# Side-chain replacements in a minibinder against LexA

LexA is the bacterial repressor of the SOS response to DNA damage. The site considered here consisted of short strands and their connecting loops, with both exposed backbone and nonpolar side chains.

Target sequence: MPSDSQYLAALRSYYAKHKTLPSYAAIGRLVGLSSKASVAQMIGRLKEQQFLDSAPDRRLRPGKRFFERSIGENLHAGLPSPVEEAILDDLSIDSYLIRDPTNTMLIRVKGDSMVDAGILEKDIVVVERQSTALDGQIVVAVLEGELTLKRLRLDQGRPILLPENQNYAAIQPTEDFTILGVVVGLVRHY

Starting binder sequence: SKKSVLLSFFYKKDGKQVLLPYTFENVDDEAYAIIRKTEKEVYDLIAQKKYDEAEKKFEDLVKRLQ

The predicted pose of the binder on its target:
């Protein structure tokens, strides 16, 4: 008999394809429940668990947990453990990468100046907006009105913007330099 | 563990660009927390267009941690 996790998986798949949740009638066909009462009970349980919610207009919408996914954990090589002991928690990629949504921005990488830091063209860097940066952090800086992605080095108080690619020169910024933020995450789609 | 920390503000005041860069050296965890707290306070003052207060708070931070 399908479980609530299997019903949730079907709803998640539908949402990924259609960018909306189906009607109650369509849900029954989607998850193989023949009665309206069974569908309503299943939806009620998923609402209690915060996977589903109702909009003010009574349309079904994703709840705050709808976009969470299971995360499996592995031990280091050489320390075997059963899969059951590799505790599976739930994780939203959004909340994993973004600690403060109002101060976080996503920037698509252009060019290859950071390849030796593992950052490739068309990657998305997760940037926490802030005016501070530590020596050695990867920063997004505004330099002469343009965004640049570089590693920060602080040499006797002087900032140096280092590419992570030997084909590019270090930049010693002048008057029109500021930090937009610090790179704290990376997203790559294959 | 001591670190070097760049703090740099950019904003427009009466149409004029203002840059307030400073690098703190030998910053420990306690000093770093003070820098980050002051950064937020300065940004809040800038958002309220209280530029003189923001600049004073920045200068006081620099003096405190010299």
């Amino acid at each position: 008999m399908p479980s609530d996790s299997q019903y949730l998986a079907a709803l998640r798949s539908y949402y990924a394809k259609h960018k909306t949740l189906p009607s109650y009638a369509a849900i029954g066909r989607l998850v193989g429940l023949s009665s309206k009462a069974s569908v309503a009970q299943m939806i009620g349980r998923l609402k209690e668990q915060q996977f589903l919610d109702s909009a003010p207009d009574r349309r079904l919408r994703p709840g705050k947990r709808f976009f969470e996914r299971s995360i499996g954990e592995n031990l280091h090589a050489g320390l075997p453990s059963p899969v059951e002991e590799a505790i599976l928690d739930d994780l939203s990629i959004d909340s994993y990468l973004i600690r403060d949504p109002t101060n976080t921005m996503l920037i698509r990488v252009k060019g290859d100046s950071m390849v030796d830091a593992g950052i490739l063209e068309k990657d998305i860097v997760v940037v926490e907006r802030q005016s501070t940066a530590l020596d050695g952090q990867i920063v997004v800086a505004v330099l002469e009105g343009e965004l640049t992605l570089k590693r920060l080095r602080l040499d006797q108080g002087r900032p140096i913007l280092l590419p992570e690619n030997q084909n590019y020169a270090a930049i010693q910024p002048t008057e029109d330099f500021t930090i937009l933020g610090v790179v704290v995450g990376l997203v790559r789609h294959y | 563990s001591k670190k070097s920390v760049l703090l740099s503000f950019f904003y427009k005041k009466d149409g004029k660009q203002v840059l307030l860069p400073y690098t703190f050296e030998n910053v420990d965890d306690e000093a770093y927390a003070i820098i980050r707290k002051t950064e937020k306070e300065v940004y809040d003052l800038i958002a309220q267009k209280k530029y003189d207060e923001a600049e004073k708070k920045f200068e006081d931070l620099v003096k405190r941690l010299q």

The site included target residues Q130 to D135, a patch formed by L152, L154, G157 and P159, and the stretch from P173 to I179. The binder had 66 residues, so every higher number below belongs to the target. All structures and outcomes came from prediction, and none was measured. Each round compared a variant with the baseline, the best design up to that point.

## The binder's loop and helix

Round 1 changed E to K at position 25, and the variant ranked about level with the baseline. E25, in a binder loop, had hydrogen-bonded to the backbone of target G157, whereas lysine only grazed Q156 and G157. New hydrogen bonds from S8 to T178 and from R36 to T132 may have offset the loss. The replacement was not kept.

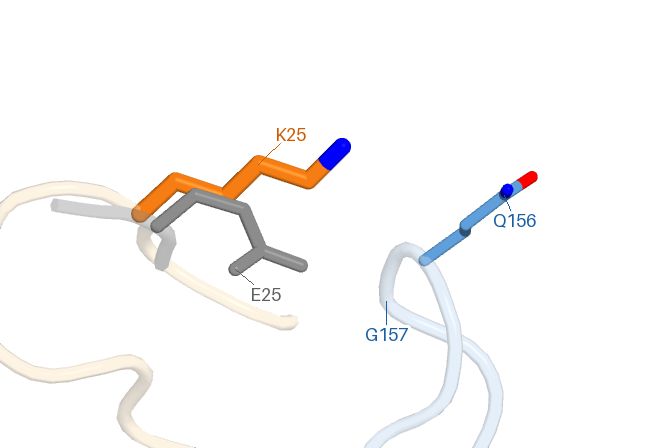
E to K at position 25 beside target Q156 and G157, with the old side chain gray, the new one orange and target residues blue. Each close-up shows one of several predicted models, with close polar atoms joined by dashes; the discussion ignores those that don't recur across predictions.

In round 2, Y to K at position 32 gave a far poorer predicted binder. The helix tyrosine had rested against target L134, and the lysine variant could not be placed reliably. A flexible, charged chain was probably a poor substitute for a broad ring covering a leucine.

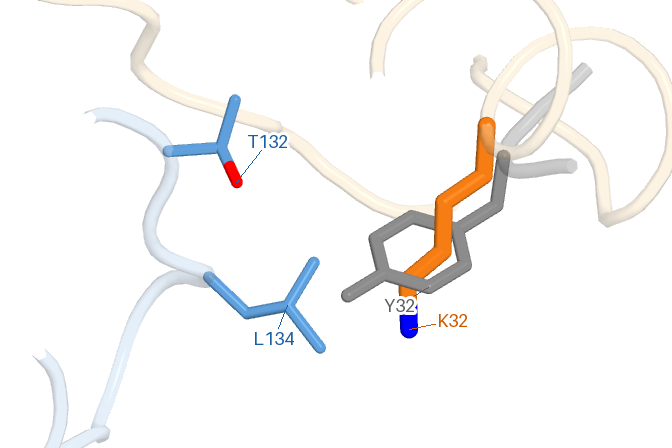
Y to K at position 32, near target T132 and L134.

Round 3 paired R to N at position 36 with Y to F at position 43; the calculation was indifferent, and the baseline stood. Packing against target T132 dwindled at position 36, and position 43 lost its faint contact with S131. Binder E39 traded its hydrogen bonds to T132 for one to S131, suggesting some latitude in this polar network.

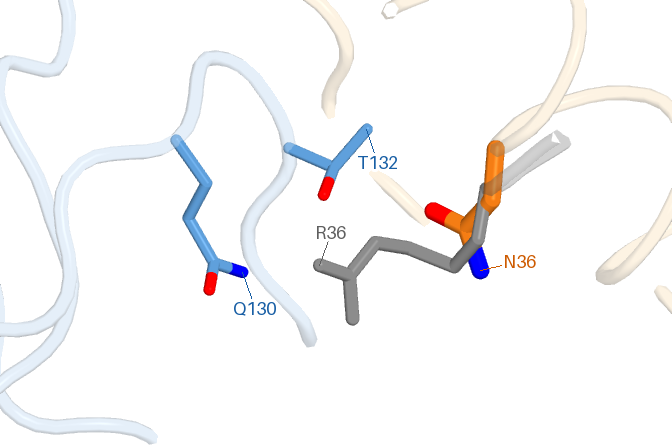
R to N at position 36, with target Q130 and T132.

## The first strand and the target segment around T132

The replacement in round 4, L to P at position 7, was computed to be roughly neutral and was not retained. Leucine had packed against target S131 and T132, which proline merely brushed. Nearby packing shifted, and E25 and E39 each lost a hydrogen bond to the target backbone. Proline may have been tolerated because its neighbors, L6 and S8, supplied the strand pairing.

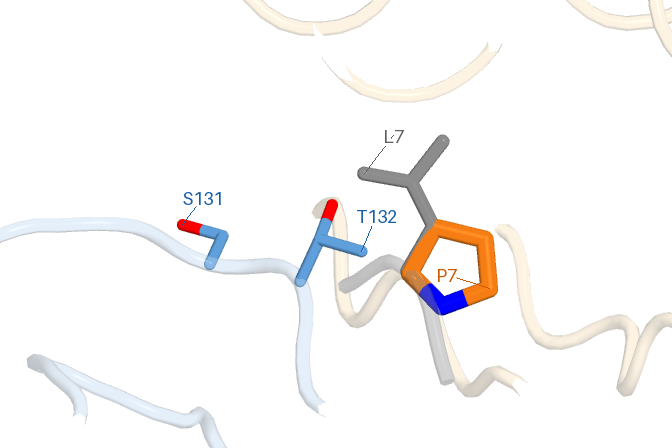
L to P at position 7, opposite target S131 and T132.

Round 5 combined V to Y at position 5 with R to N at position 36 and was strongly disfavored by the calculation. V5 had lain against target L134 and R36 against T132; the variant had no dependable docked arrangement. Since N36 had been tolerated in round 3, crowding by the bulky tyrosine was the likelier cause, although it was not tested alone.

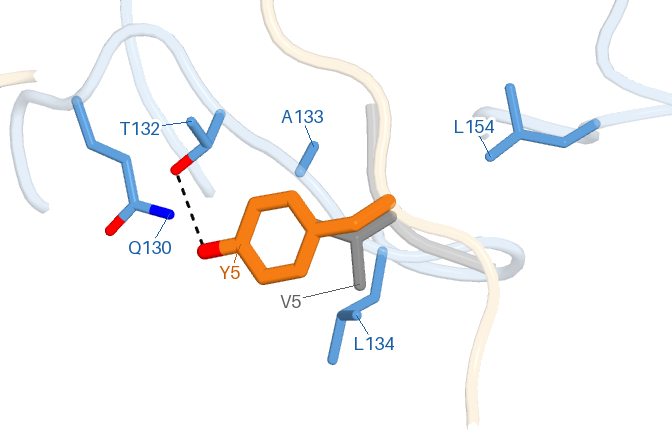
V to Y at position 5, among target Q130, T132, A133, L134 and L154.

With V to I at position 5 and L to S at position 6, the round 6 variant was far less likely to bind, by the model. V5 had contacted target L134, while L6 had paired with the backbone of A133 and nestled among L152, L154, F177 and I179. No convincing complex remained. Small, polar serine plausibly left that hydrophobic pocket unfilled, though isoleucine may have contributed.

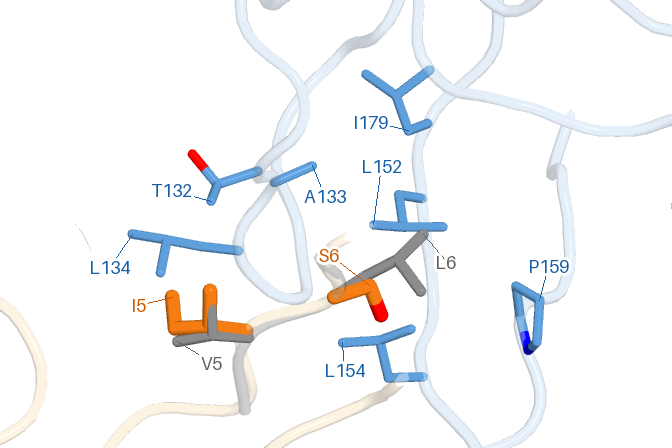
V to I at position 5 and L to S at position 6, laid onto the earlier design's pose beside target T132, A133, L134, L152, L154, P159 and I179.

Round 7, E to R at position 39, was computed to be highly unfavorable. The helix glutamate had packed against target S131 and T132, hydrogen-bonding to both backbones and to the threonine side chain. With arginine, the binder's placement became uncertain. A carboxylate accepts hydrogen bonds whereas arginine's side chain donates them, which probably made it unsuitable here.

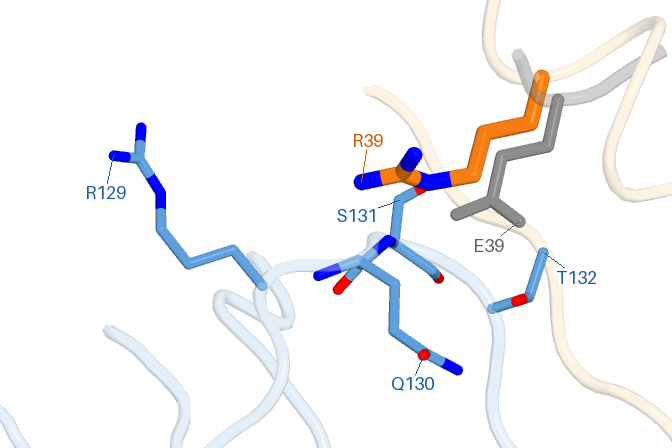
E to R at position 39, facing target R129 through T132.

In round 8, S to M at position 8 accompanied E to R at position 39, and the pair was far inferior by the score. S8 had paired with the backbone of target S131, beside the E39 contacts, but the variant yielded no trustworthy interface. R39 alone had caused a similar drop, so methionine's effect could not be judged.

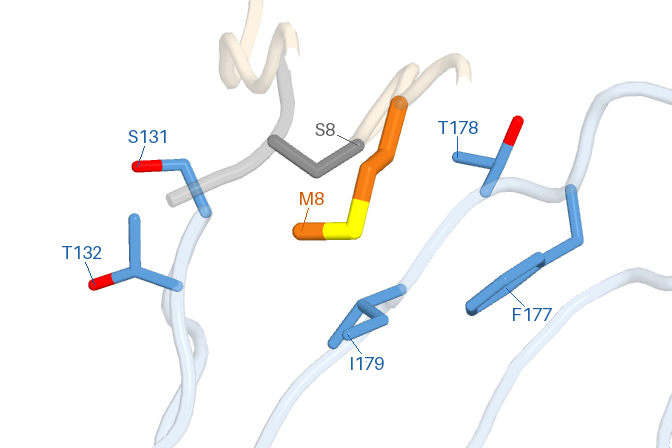
S to M at position 8, with target S131, T132, F177, T178 and I179.

## The L154 patch and the ends of the first strand

Round 9 introduced K to Q at position 3 and T to V at position 23, giving a better predicted binder that became the baseline. Position 3 stayed against target L134. On the second strand, valine gave up threonine's hydrogen bond to the G157 backbone but packed against L154 as well as G157. A methyl in place of a hydroxyl may have suited this nonpolar patch, although neither replacement was isolated.

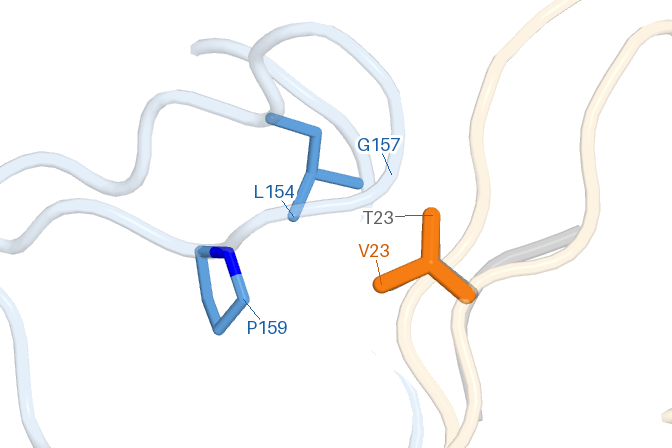
T to V at position 23, beside target L154, G157 and P159.

In round 10, S to P at position 4 and F to L at position 10 were favored by the calculation, and both were carried forward. Proline still touched target L154 but lost serine's backbone hydrogen bond with D135. Leucine preserved the contact with T178, while binder S8 gained packing and a hydrogen bond there, and F9 regained a contact with S131 lost in round 9. The strand may have settled more snugly through either replacement or both.

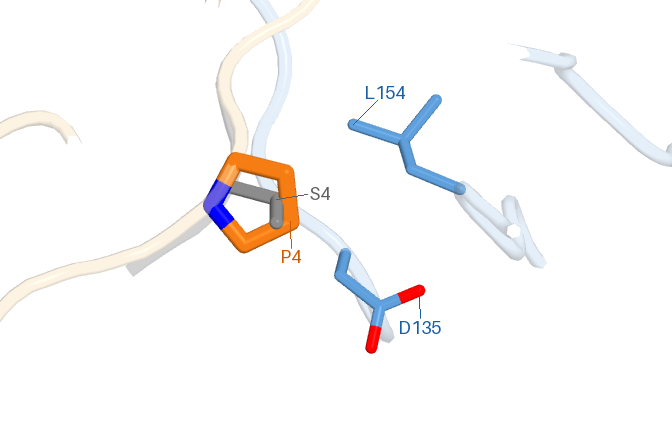
S to P at position 4, with target D135 and L154.

Round 11 changed S to D at position 8 and F to Q at position 9, producing a much poorer predicted binder. S8 had hydrogen-bonded with target S131, F177 and T178, and F9 had leaned on S131. The variant found no well-defined position. Burying a charge in serine's close polar surroundings could have been costly, as could losing the ring.

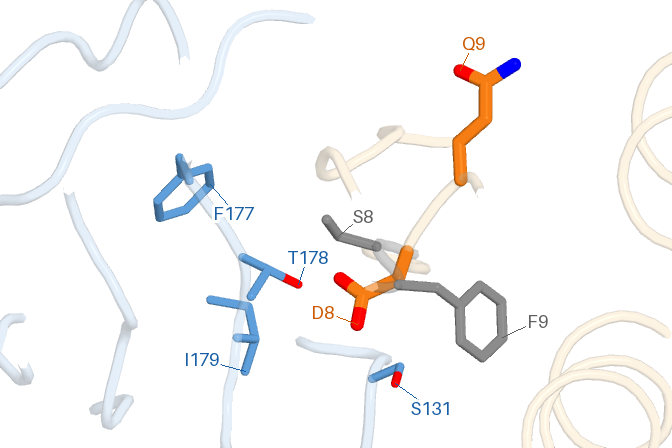
S to D at position 8 and F to Q at position 9, laid onto the earlier design's pose near target S131, F177, T178 and I179.

Round 12 brought Q to V at position 3 and Y to L at position 43, which were about equal to the baseline by the score and were set aside. Valine retained little of glutamine's contact with target L134, and leucine just reached S131, where tyrosine had made no consistent contact. Both positions appeared peripheral.

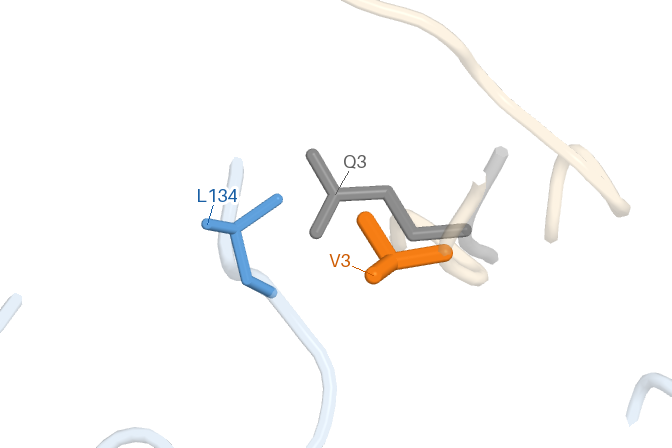
Q to V at position 3, next to target L134.

In round 13, P to R at position 4 and K to G at position 12 were neither favored nor disfavored, leaving the baseline in place. Arginine kept the L154 contact, restored the backbone bond with target D135 and added a salt bridge to it. Position 12 engaged the target in neither form. S8 lost packing and a hydrogen bond at T178, perhaps cancelling the gains.

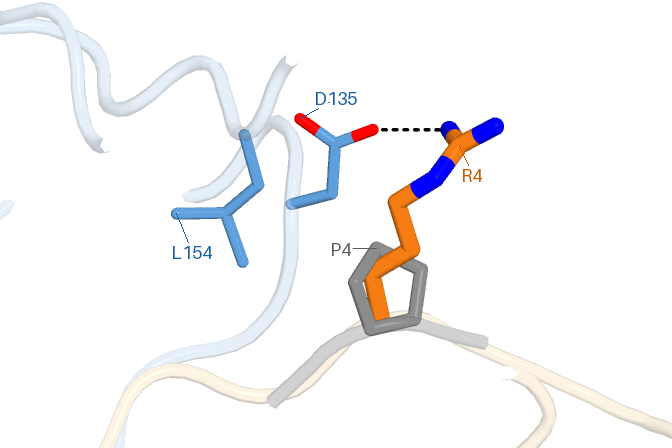
P to R at position 4, with target D135 and L154.

## The second strand and its surroundings

Round 14 joined E to H at position 25 with R to S at position 36 and was computed to be strongly unfavorable. The original residues had hydrogen-bonded to target G157 and T132, respectively, and the variant could not be docked with confidence. Each position had tolerated a different replacement earlier, so the contacts did not readily explain the result.

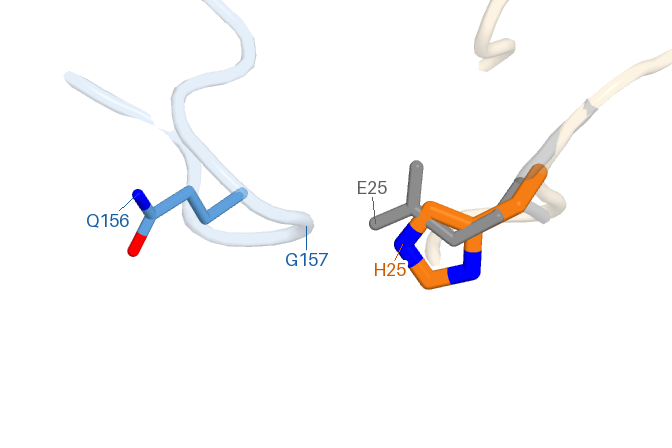
E to H at position 25, near target Q156 and G157.

Round 15, P to R at position 21, gave a far better predicted binder and a new baseline. Proline had made no lasting contact. Arginine lay against target P159 and F177 and hydrogen-bonded to the backbones of P173, E175 and F177. Its long stem and multiple donors apparently matched a loop offering carbonyl oxygens. Removing proline may also have helped the binder's sheet, where F9 gained a backbone hydrogen bond to T178 and L6 exchanged contact with F177 for P159.

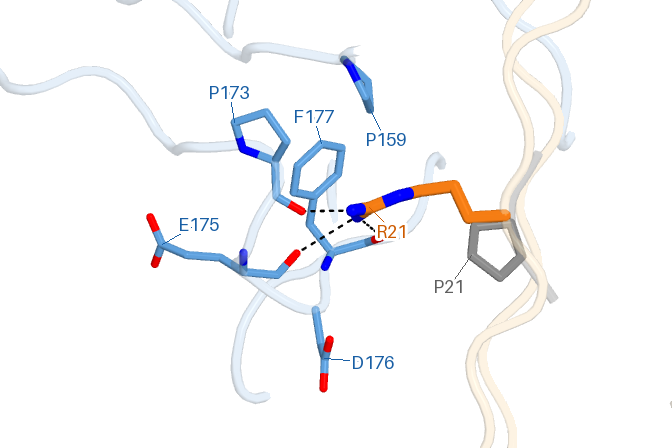
P to R at position 21, among target P159, P173, E175, D176 and F177.

In round 16, S to M at position 8 and V to T at position 23 were inferior by the score and were not adopted. Methionine kept the backbone pairing with target S131 and contacted F177, T178 and I179, but lost serine's hydrogen bonds to the latter two. Threonine recovered its bond to G157 while losing contact with L154 and P159. Either exchange could have been responsible.

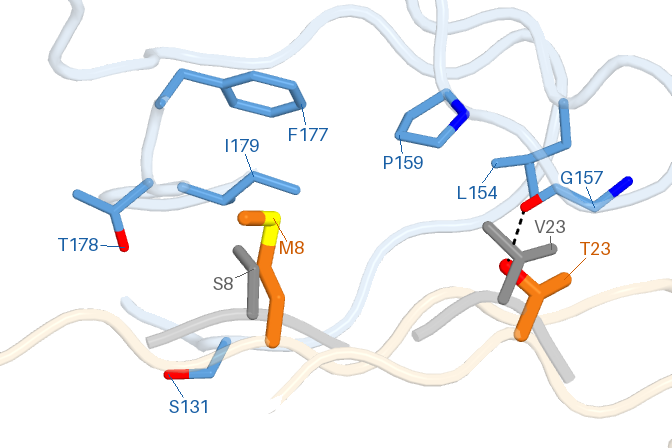
S to M at position 8 and V to T at position 23, with target S131, L154, G157, P159, F177, T178 and I179.

## The interface as a whole

The best design was that of round 15, a far better predicted binder than the start, with a confidently modelled interface. It carried Q3, P4, L10, R21 and V23.

Final binder sequence: SKQPVLLSFLYKKDGKQVLLRYVFENVDDEAYAIIRKTEKEVYDLIAQKKYDEAEKKFEDLVKRLQ

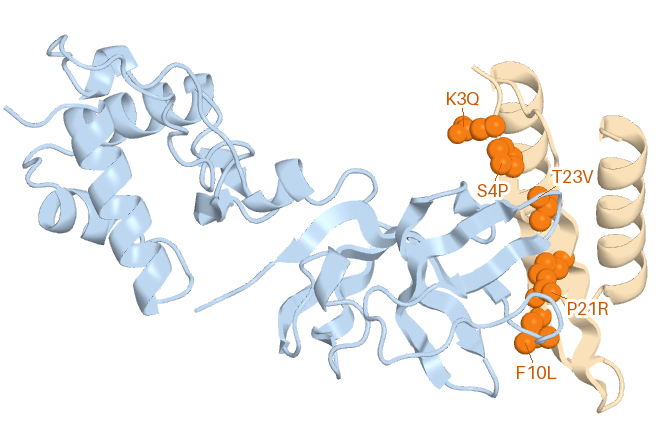
The final complex, with the target pale blue, the binder pale orange and side chains that differ from the start as orange spheres.

The predictions favored a binder strand paired with the backbone of target S131 and A133, bearing a compact nonpolar residue at position 5, leucine at 6 for the hydrophobic pocket, and a small hydroxyl side chain at 8 near T178. On the second strand they favored arginine at 21 to engage the loop from P173 to F177, the only gain traced to a single replacement, and probably valine at 23 against L154. On the helix they favored an aromatic ring at 32 over L134 and a carboxylate at 39 beside S131 and T132.

Positions 3, 4, 7, 12 and 43 tolerated the alternatives tried. The clearest things to avoid were lysine at 32 and arginine at 39. Paired replacements also cautioned against bulk at 5, a small polar residue at 6, a large or charged one at 8, and changing 25 and 36 together.